The target was the Arf-GAP domain of ADP-ribosylation factor GTPase-activating protein effector protein 2 from Saccharomyces cerevisiae.

Target sequence: KKALSALLRDPGNSHCADCKAQLHPRWASWSLGVFICIKCAGIHRSLGTHISKVKSVDLDTWKEEHLVKLIQFKNNLRANSYYEATLADELKQRKITDTSSLQNFIKNKYEYKKWIGDLSSIE

Starting antibody Fv, with heavy (H:) and light (L:) chains each numbered sequentially: VH: EVQLVESGGGLVQPGGSLRLSCAASGFDFDIFDMNWVRQAPGKGLEWVGQIRNKPDGYTTHYAESVKGRFTISRDDSKNSLYLQMNSLKTEDTAVYYCARGYTFLGIKIDYWGQGTTVTVSS VL: DIVMTQTPLSLSVTPGQPASISCKSSQSLLNDYGIEQLNWVLQKPGQSPQRLIYEGDERASGVPDRFSGSGSGTDFTLKISRVEAEDVGVYYCMQGLEGATFGQGTKLEIK

In silico complex, binder last:
């Protein structure tokens, strides 16, 4: 729990990894290593646990195994340098509010891995 | 589950070289930091060094006692960790453990292998 | 260099009785995030080391709740509420803040 609180204090986690809203996300995909808002968490669940496994920061029990990938990325900006490596720069920070557009974006990002780079590209 | 198997230990003369290997399985190797820890006969544990994961750029860190003589490397495609030991001294005689970990403003070691024995003797 | 000092170096305990091991560091192990970089490791006779406690007070998976860690800064304690025969071995504290450094070990025996 202490490590989770420390990660969330990182400014790179002030925005949801997917919709880019500055809402200080309280959910995470622990299998993908990103912090996300409740709306995006719902969309992650629709992809299936073979793609994304989510937990609530506030409501769920966390074990060390659920923290490792979040720790290795350190924050959403670093995680997105991997998952959104080839996404056009002007789109990387664009807030997505339309639900249909967000569902499509998340599916492309994690299920189809449309913009994924190499782990060595993380900065 | 998580398995770490060291190999390559043996008898070597002072001044010689030896290369240790560690085969990893049961986890996503490329997102973990990897460590070498040794234990001289009848003595306590001594951290030798670590190599950071791929996201952290594979940076290496060493204990002062081995700096300049030992080199840690990894091959993520083979799930393998290596320790190249040069200019060996009798003080390097120990069981060498491969150890998995991660770093969050500090080193954590969560799994250990069975160890491989290195004897440096005339 | 951070020096880790354990006391006692040897401990004999009657089964069912508590045990306490002290670990002192030469400097604070609190990181910038407020997390203690202190770990406890057990090496049972003839076995590889295994982690017991991380971050000062967090039990590793599978470690019985009779083991507890406490302390902060430079002073840390590992407690076993009721020692069992399987707890025999050498206990090490380890700092992880600057490289890693182990204490000299505390041998636990059953009397």
């Amino acid at each position: 729990k202490k490590a989770l609180s420390a990660l969330l204090r990182d400014p790179g986690n002030s925005h949801c990894a997917d919709c880019k809203a500055q809402l200080h996300p309280r959910w995470a995909s622990w299998s993908l290593g990103v912090f996300i808002c409740i709306k995006c968490a719902g969309i992650h669940r629709s992809l299936g646990t073979h793609i994304s496994k989510v937990k609530s920061v506030d409501l769920d029990t966390w074990k060390e195994e659920h923290l490792v990938k979040l720790i290795q990325f350190k924050n959403n900006l670093r995680a997105n340098s991997y998952y959104e490596a080839t996404l056009a720069d002007e789109l990387k920070q664009r807030k997505i509010t339309d639900t249909s557009s967000l569902q499509n974006f998340i599916k492309n990002k994690y299920e189809y891995k449309k913009w994924i780079g190499d782990l060595s590209s993380i900065e | 589950e998580v398995q770490l198997v060291e190999s390559g230990g043996g008898l070597v003369q002072p001044g010689g070289s030896l290369r240790l290997s560690c085969a990893a399985s049961g986890f996503d190797f490329d997102i973990f930091d990897m460590n070498w820890v040794r234990q001289a006969p009848g003595k306590g544990l001594e951290w030798v060094g670590q190599i950071r994961n791929k996201p952290d750029g594979y940076t290496t860190h060493y204990a002062e006692s081995v700096k300049g003589r030992f080199t840690i490397s990894r091959d993520d495609s083979k799930n393998s960790l290596y320790l190249q030991m040069n200019s060996l001294k009798t003080e390097d005689t120990a069981v060498y453990y491969c150890a998995r970990g991660y770093t969050f403003l500090g080193i954590k070691i969560d799994y250990w292998g069975q160890g491989t024995t290195v004897t440096v003797s005339s | 260099d951070i020096v880790m000092t354990q006391t006692p170096l040897s401990l004999s305990v009657t089964p069912g009785q508590p045990a306490s091991i002290s670990c002192k560091s030469s400097q604070s192990l609190l990181n910038d995030y407020g997390i203690e970089q202190l770990n406890w490791v057990l090496q049972k006779p003839g076995q590889s080391p295994q982690r017991l406690i991380y971050e000062g007070d967090e039990r590793a998976s599978g470690v019985p709740d009779r083991f507890s860690g406490s302390g902060s800064g430079t002073d840390f304690t590992l407690k076993i509420s009721r020692v069992e025969a399987e707890d025999v071995g050498v206990y090490y504290c380890m700092q992880g803040l600057e490289g890693a450094t182990f204490g000299q070990g505390t041998k636990l025996e059953i009397k």

Nothing was measured in a laboratory: every structure and every outcome was a computer prediction.

Round 1 tested H:I31N in CDR-H1, where the isoleucine lay against target K69 and made a backbone hydrogen bond to target Q72. Compared with the starting design, the mutant showed a large loss of predicted affinity. It could not be placed reliably on the target, but a polar amide probably replaced the hydrophobic packing poorly.

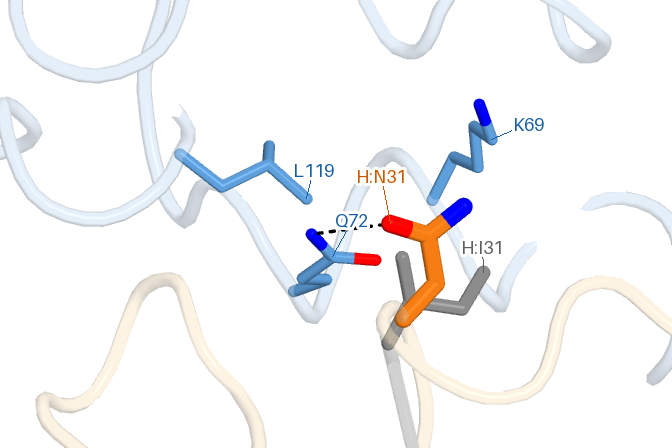
H:I31N, with the old side chain gray, the new one orange, and target K69, Q72 and L119 blue. In every panel, a dashed line is a polar contact in that particular model; only those that persist from model to model count as bonds in the text.

Round 2 tried H:K54Y + L:G34Q. The CDR-H2 lysine formed a salt bridge with target D118 and touched L119 and S120, while the CDR-L1 glycine had no stable contact. Introduced into the starting design, the pair produced a loss in predicted binding and was dropped. The tyrosine hydrogen-bonded to the target's S81 backbone and met Y82 and L119, and the glutamine found no partner. Losing the salt bridge and neighboring CDR-H2 contacts may have hurt, though neither mutation was tested alone.

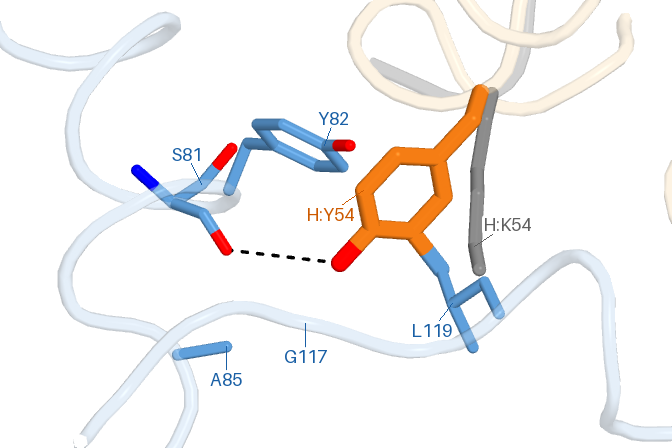
H:K54Y near target S81, Y82 and L119, with the old binder laid onto the new pose.

Round 3 made H:L105G, at a CDR-H3 position with no lasting target contact. The mutation improved predicted binding, and this design became the current lead. Glycine made no steady contact either, so the contacts did not explain the gain. The loop may have benefited from greater backbone freedom.

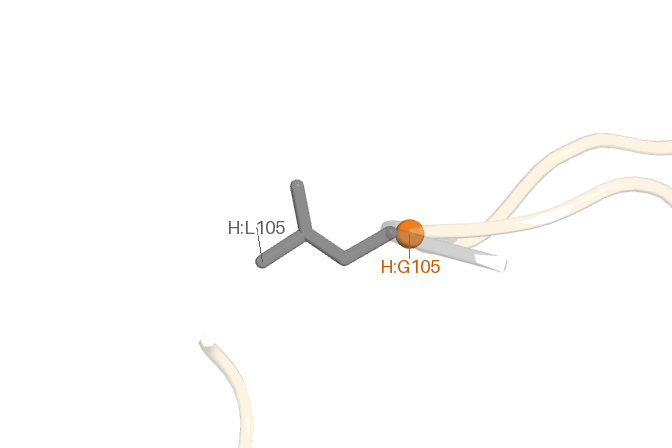
H:L105G, with no target residue close enough to be drawn.

Round 4 tested H:Y102H in CDR-H3. The tyrosine hydrogen-bonded to target E64 and rested against E64, V68 and I71. Frankly, the mutant looked like a large step backward in predicted binding and was discarded. No dependable pose emerged, but the smaller, more polar histidine plausibly suited the hydrophobic V68 and I71 poorly.

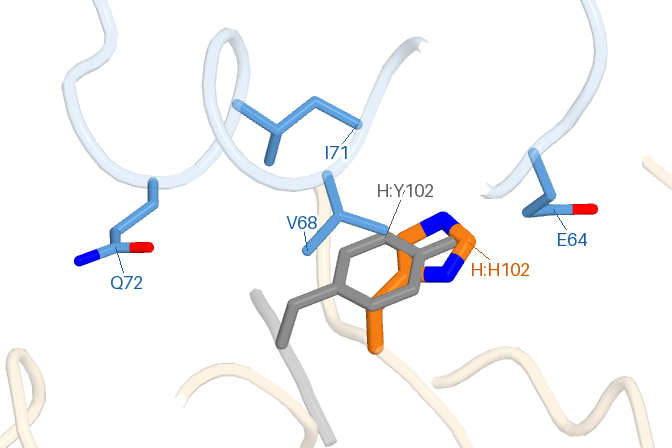
H:Y102H beside target E64, V68, I71 and Q72.

Round 5 examined H:D56L, replacing a CDR-H2 aspartate that paired with target R78. The predicted outcome was a loss of affinity, so the current lead stayed. Leucine touched target Q72 and I122, while H:K54 came away from target L119. The new packing apparently did not repay the lost charge pair and neighboring contact.

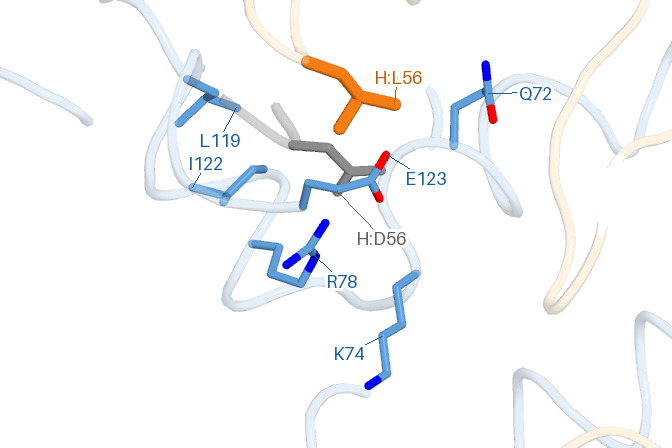
H:D56L among target Q72, K74, R78 and I122.

Round 6 tried H:P55D next door, where the proline only grazed target Q72 and R78. In this variant, predicted recognition of the target was far poorer, and it was rejected. With no trustworthy pose, the cause was uncertain. Stripping water from a carboxylate may have been too costly here, even with R78 nearby.

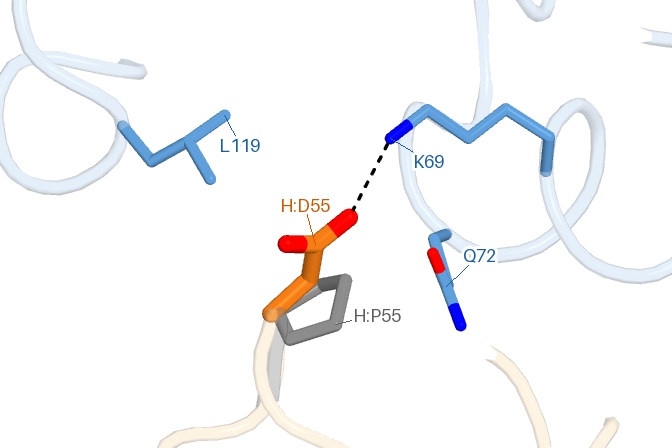
H:P55D near target K69, Q72 and L119, with the old binder laid onto the new pose.

Round 7 combined H:Y102L + L:Y54R. The heavy-chain tyrosine engaged target E64, V68 and I71, and the light-chain framework tyrosine leaned on E64. Compared with the current lead, the double mutant showed a large loss of predicted affinity and was set aside. Leucine touched only target Q72, and arginine met E64 without a salt bridge. Uncovering V68 and I71 may have mattered, but this round could not separate the two mutations.

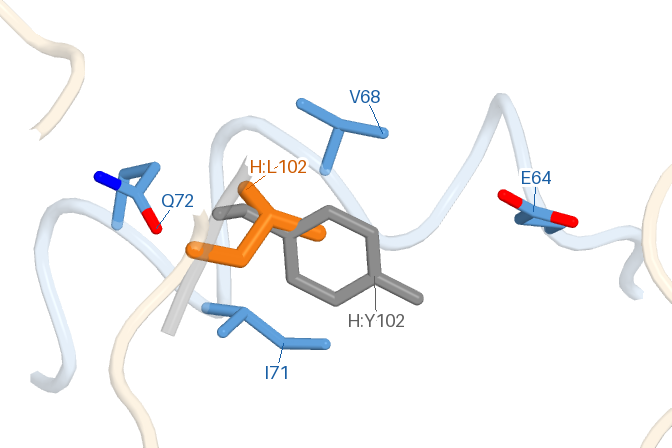
H:Y102L with target E64, V68, I71 and Q72.

Round 8 tested H:T103N, at a CDR-H3 threonine that brushed target I71 and Q72. Introduced into the current lead, it produced essentially no net change in predicted binding and was not kept. The asparagine gained a backbone hydrogen bond to Q72, and the light chain reached target K1. Extra polar contacts can add little, since they replace bonds to water.

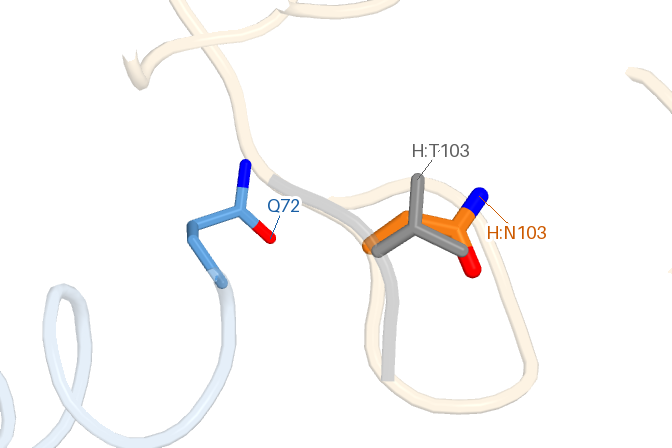
H:T103N beside target Q72.

Round 9 paired H:T103Y + L:Y54K, changing the threonine near target I71 and Q72 and the tyrosine on target E64. The pair weakened predicted binding and was dropped. Lysine formed a salt bridge with E64, while the new tyrosine scarcely reached I71. The binder also shifted, separating H:I31 from target K69 and H:D56 from target R78, which perhaps outweighed the new charge pair.

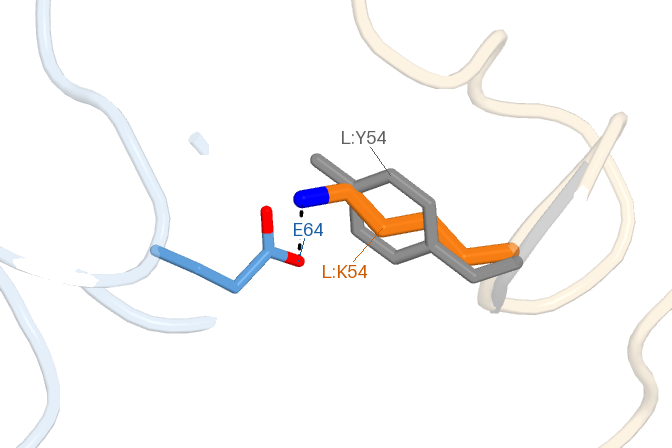
L:Y54K beside target E64, with the old binder laid onto the new pose.

Round 10 tried H:N53S + H:P55F in CDR-H2. Both old residues skimmed target Q72, and the proline also skimmed R78. This mutant looked like an improvement in predicted binding and became the current lead. Serine hydrogen-bonded to Q72, while phenylalanine settled against target K69, Q72, F73, L119 and I122 and made a backbone hydrogen bond to R78. Covering this largely hydrophobic patch, together with the serine's bond, probably outweighed the loss of the salt bridge from H:D56 to R78.

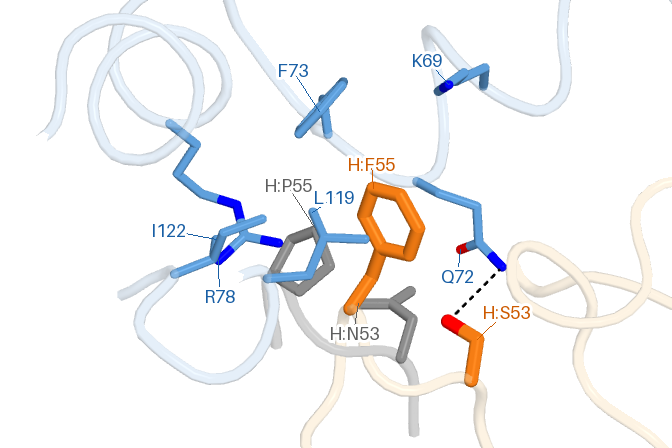
H:N53S + H:P55F among target K69, Q72, F73, R78, L119 and I122.

Round 11 tested H:F32V + H:F55K, replacing one ring on target V68 and another on the patch around target F73. The predicted outcome was a large loss of affinity, and the current lead stood. The complex could not be modelled with confidence. Shrinking one hydrophobic side chain and putting a positive charge near target K69 and R78 could both have contributed.

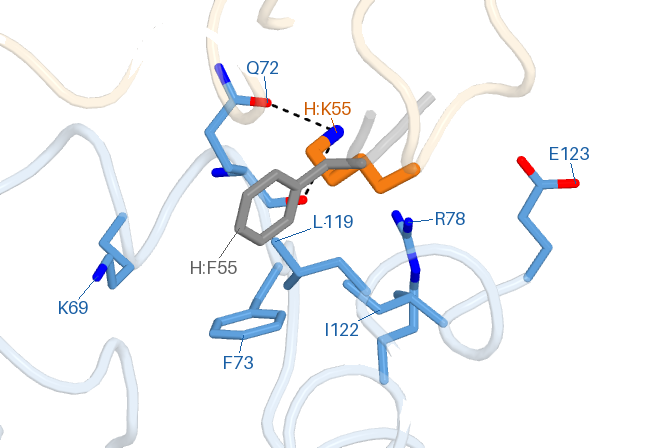
H:F55K near target K69, F73, R78 and L119.

Round 12 made H:Y102L alone, removing the tyrosine that hydrogen-bonded to target E64 and covered V68 and I71. Predicted recognition of the target was about intact, though the mutation was not carried forward. Leucine lay against V68, I71 and Q72, and H:K108 paired with E64. Set beside the histidine result, this suggested that hydrophobic cover mattered more than the hydroxyl. It also cast suspicion on L:Y54R in round 7, although the lead had changed since then.

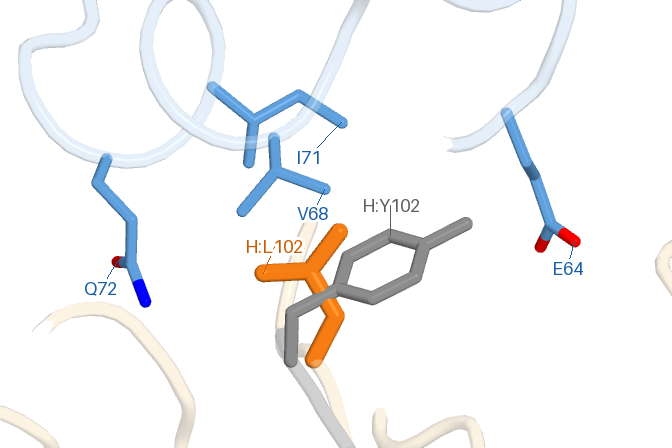
H:Y102L beside target E64, V68, I71 and Q72.

Round 13 tried H:F55V, at the ring spanning target K69, Q72, F73, L119 and I122. Compared with the current lead, this binder showed a loss of predicted affinity and was rejected. Valine retained Q72 and I122 but lost the rest, along with the backbone bond to target R78. It was probably too short to span the patch.

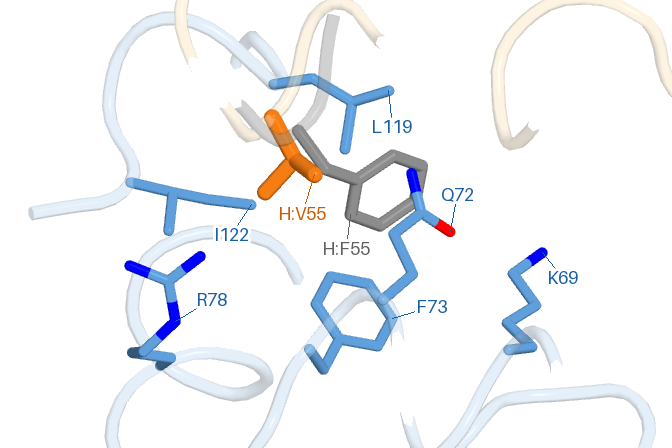
H:F55V among target K69, Q72, F73, L119 and I122.

Round 14 examined L:E55W in CDR-L2, where the glutamate made a backbone hydrogen bond to target K2. Placed in the current lead, it produced a loss in predicted binding and was discarded. Tryptophan reached target A3 and L67, but the K2 bond disappeared, as did CDR-H1 contacts with target V68, K69 and Q72. The bulky ring may have pushed the binder off its central contacts.

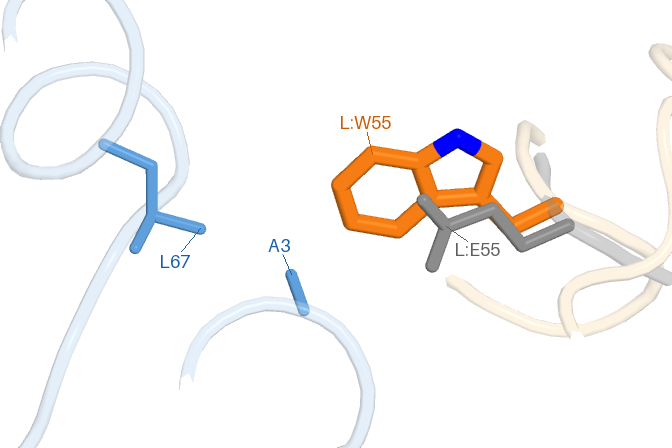
L:E55W beside target A3 and L67.

Round 15 tested L:Y33D, at a CDR-L1 tyrosine resting on target A6. The mutation weakened predicted binding and was not kept. Aspartate still touched A6 and added a backbone hydrogen bond to target R9, while H:S53 lost its bond to target Q72. A small charged group was probably a poorer partner than a ring for alanine's methyl group.

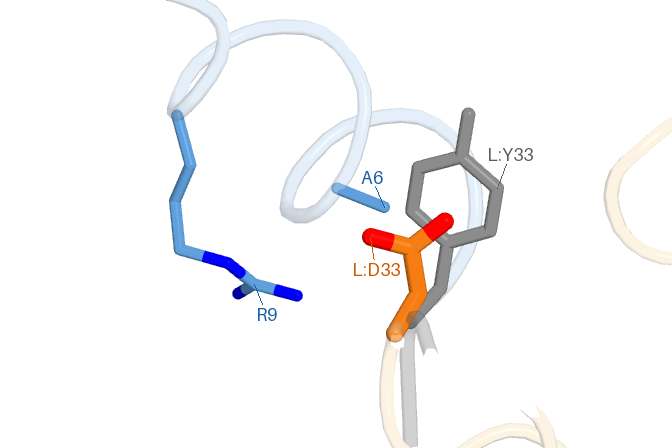
L:Y33D beside target A6 and R9.

Round 16 tried H:F55L, again replacing the ring on the patch around target F73. The mutant looked like a step backward in predicted binding, so phenylalanine stayed. Leucine kept target Q72, F73 and the backbone bond to R78, but missed K69, L119 and I122. As with valine, hydrophobicity without the ring's reach seemed insufficient.

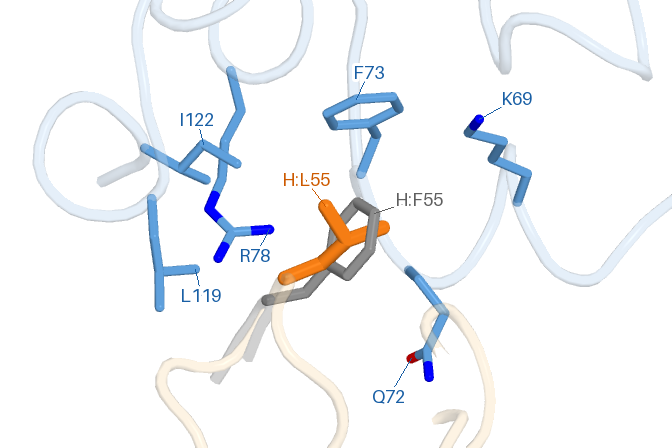
H:F55L among target K69, Q72, F73, R78, L119 and I122.

Round 17 tested H:F32Y in CDR-H1, where the phenylalanine sat on target V68. The predicted outcome was a gain of affinity, making this the current lead. Tyrosine kept the V68 contact, and elsewhere L:E58 came to touch target K2. The hydroxyl formed no evident bond to the target, so the local contacts left the gain unexplained.

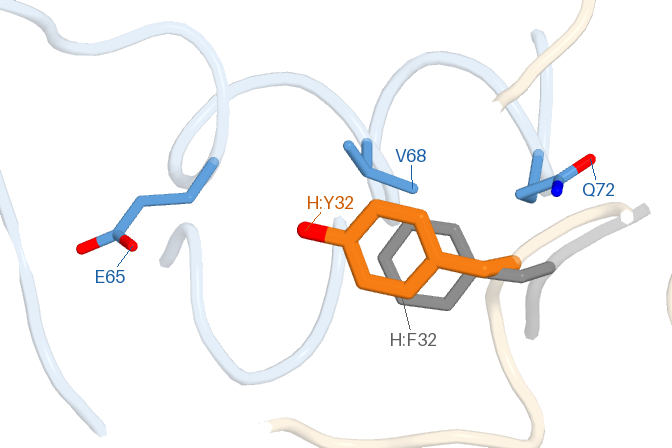
H:F32Y near target E65, V68 and Q72.

The best design overall carried H:F32Y + H:N53S + H:P55F + H:L105G and was predicted to bind far better than the starting antibody.

Final sequence: VH: EVQLVESGGGLVQPGGSLRLSCAASGFDFDIYDMNWVRQAPGKGLEWVGQIRSKFDGYTTHYAESVKGRFTISRDDSKNSLYLQMNSLKTEDTAVYYCARGYTFGGIKIDYWGQGTTVTVSS VL: DIVMTQTPLSLSVTPGQPASISCKSSQSLLNDYGIEQLNWVLQKPGQSPQRLIYEGDERASGVPDRFSGSGSGTDFTLKISRVEAEDVGVYYCMQGLEGATFGQGTKLEIK

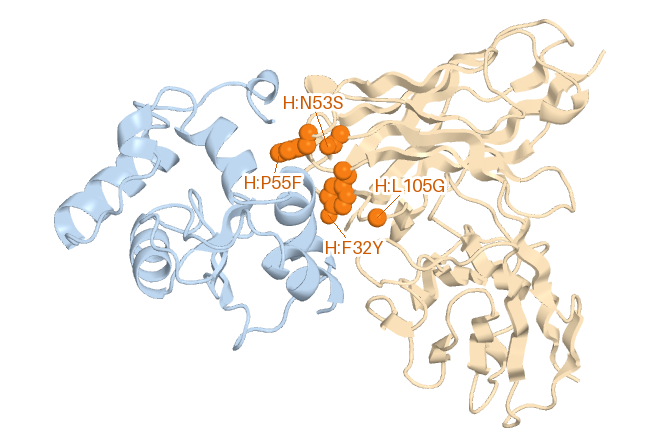
The whole final complex, with the target pale blue, the binder pale orange and the side chains that differ from the start as orange spheres.

Against this target, the predictions favored hydrophobic cover of the helix bearing V68, I71 and F73. Phenylalanine at H:55 reached from that helix to target L119 and outperformed both valine and leucine. H:I31 and H:Y32 shared target V68, and H:102 accepted tyrosine or, as a single mutation, leucine. H:F104, never varied, bridged target A3, A6, L7 and I71, while L:33 did better on A6 as tyrosine than as aspartate. Away from direct contact, glycine was preferred to leucine at H:105.

Polar contacts framed this core in the favored model. H:D33, H:S53 and the H:I31 backbone hydrogen-bonded to target Q72. H:D56 paired with target K74, L:R51 paired with target E64, and acidic CDR-L2 residues gathered around target K2.

The predictions disfavored asparagine at H:31, histidine at H:102, aspartate or smaller aliphatic residues at H:55, leucine at H:56 and tryptophan at L:55. Positive charges at H:55 or L:54 also fared poorly, though they were tested only alongside other mutations. New contacts at the rim generally did not pay when central ones were lost.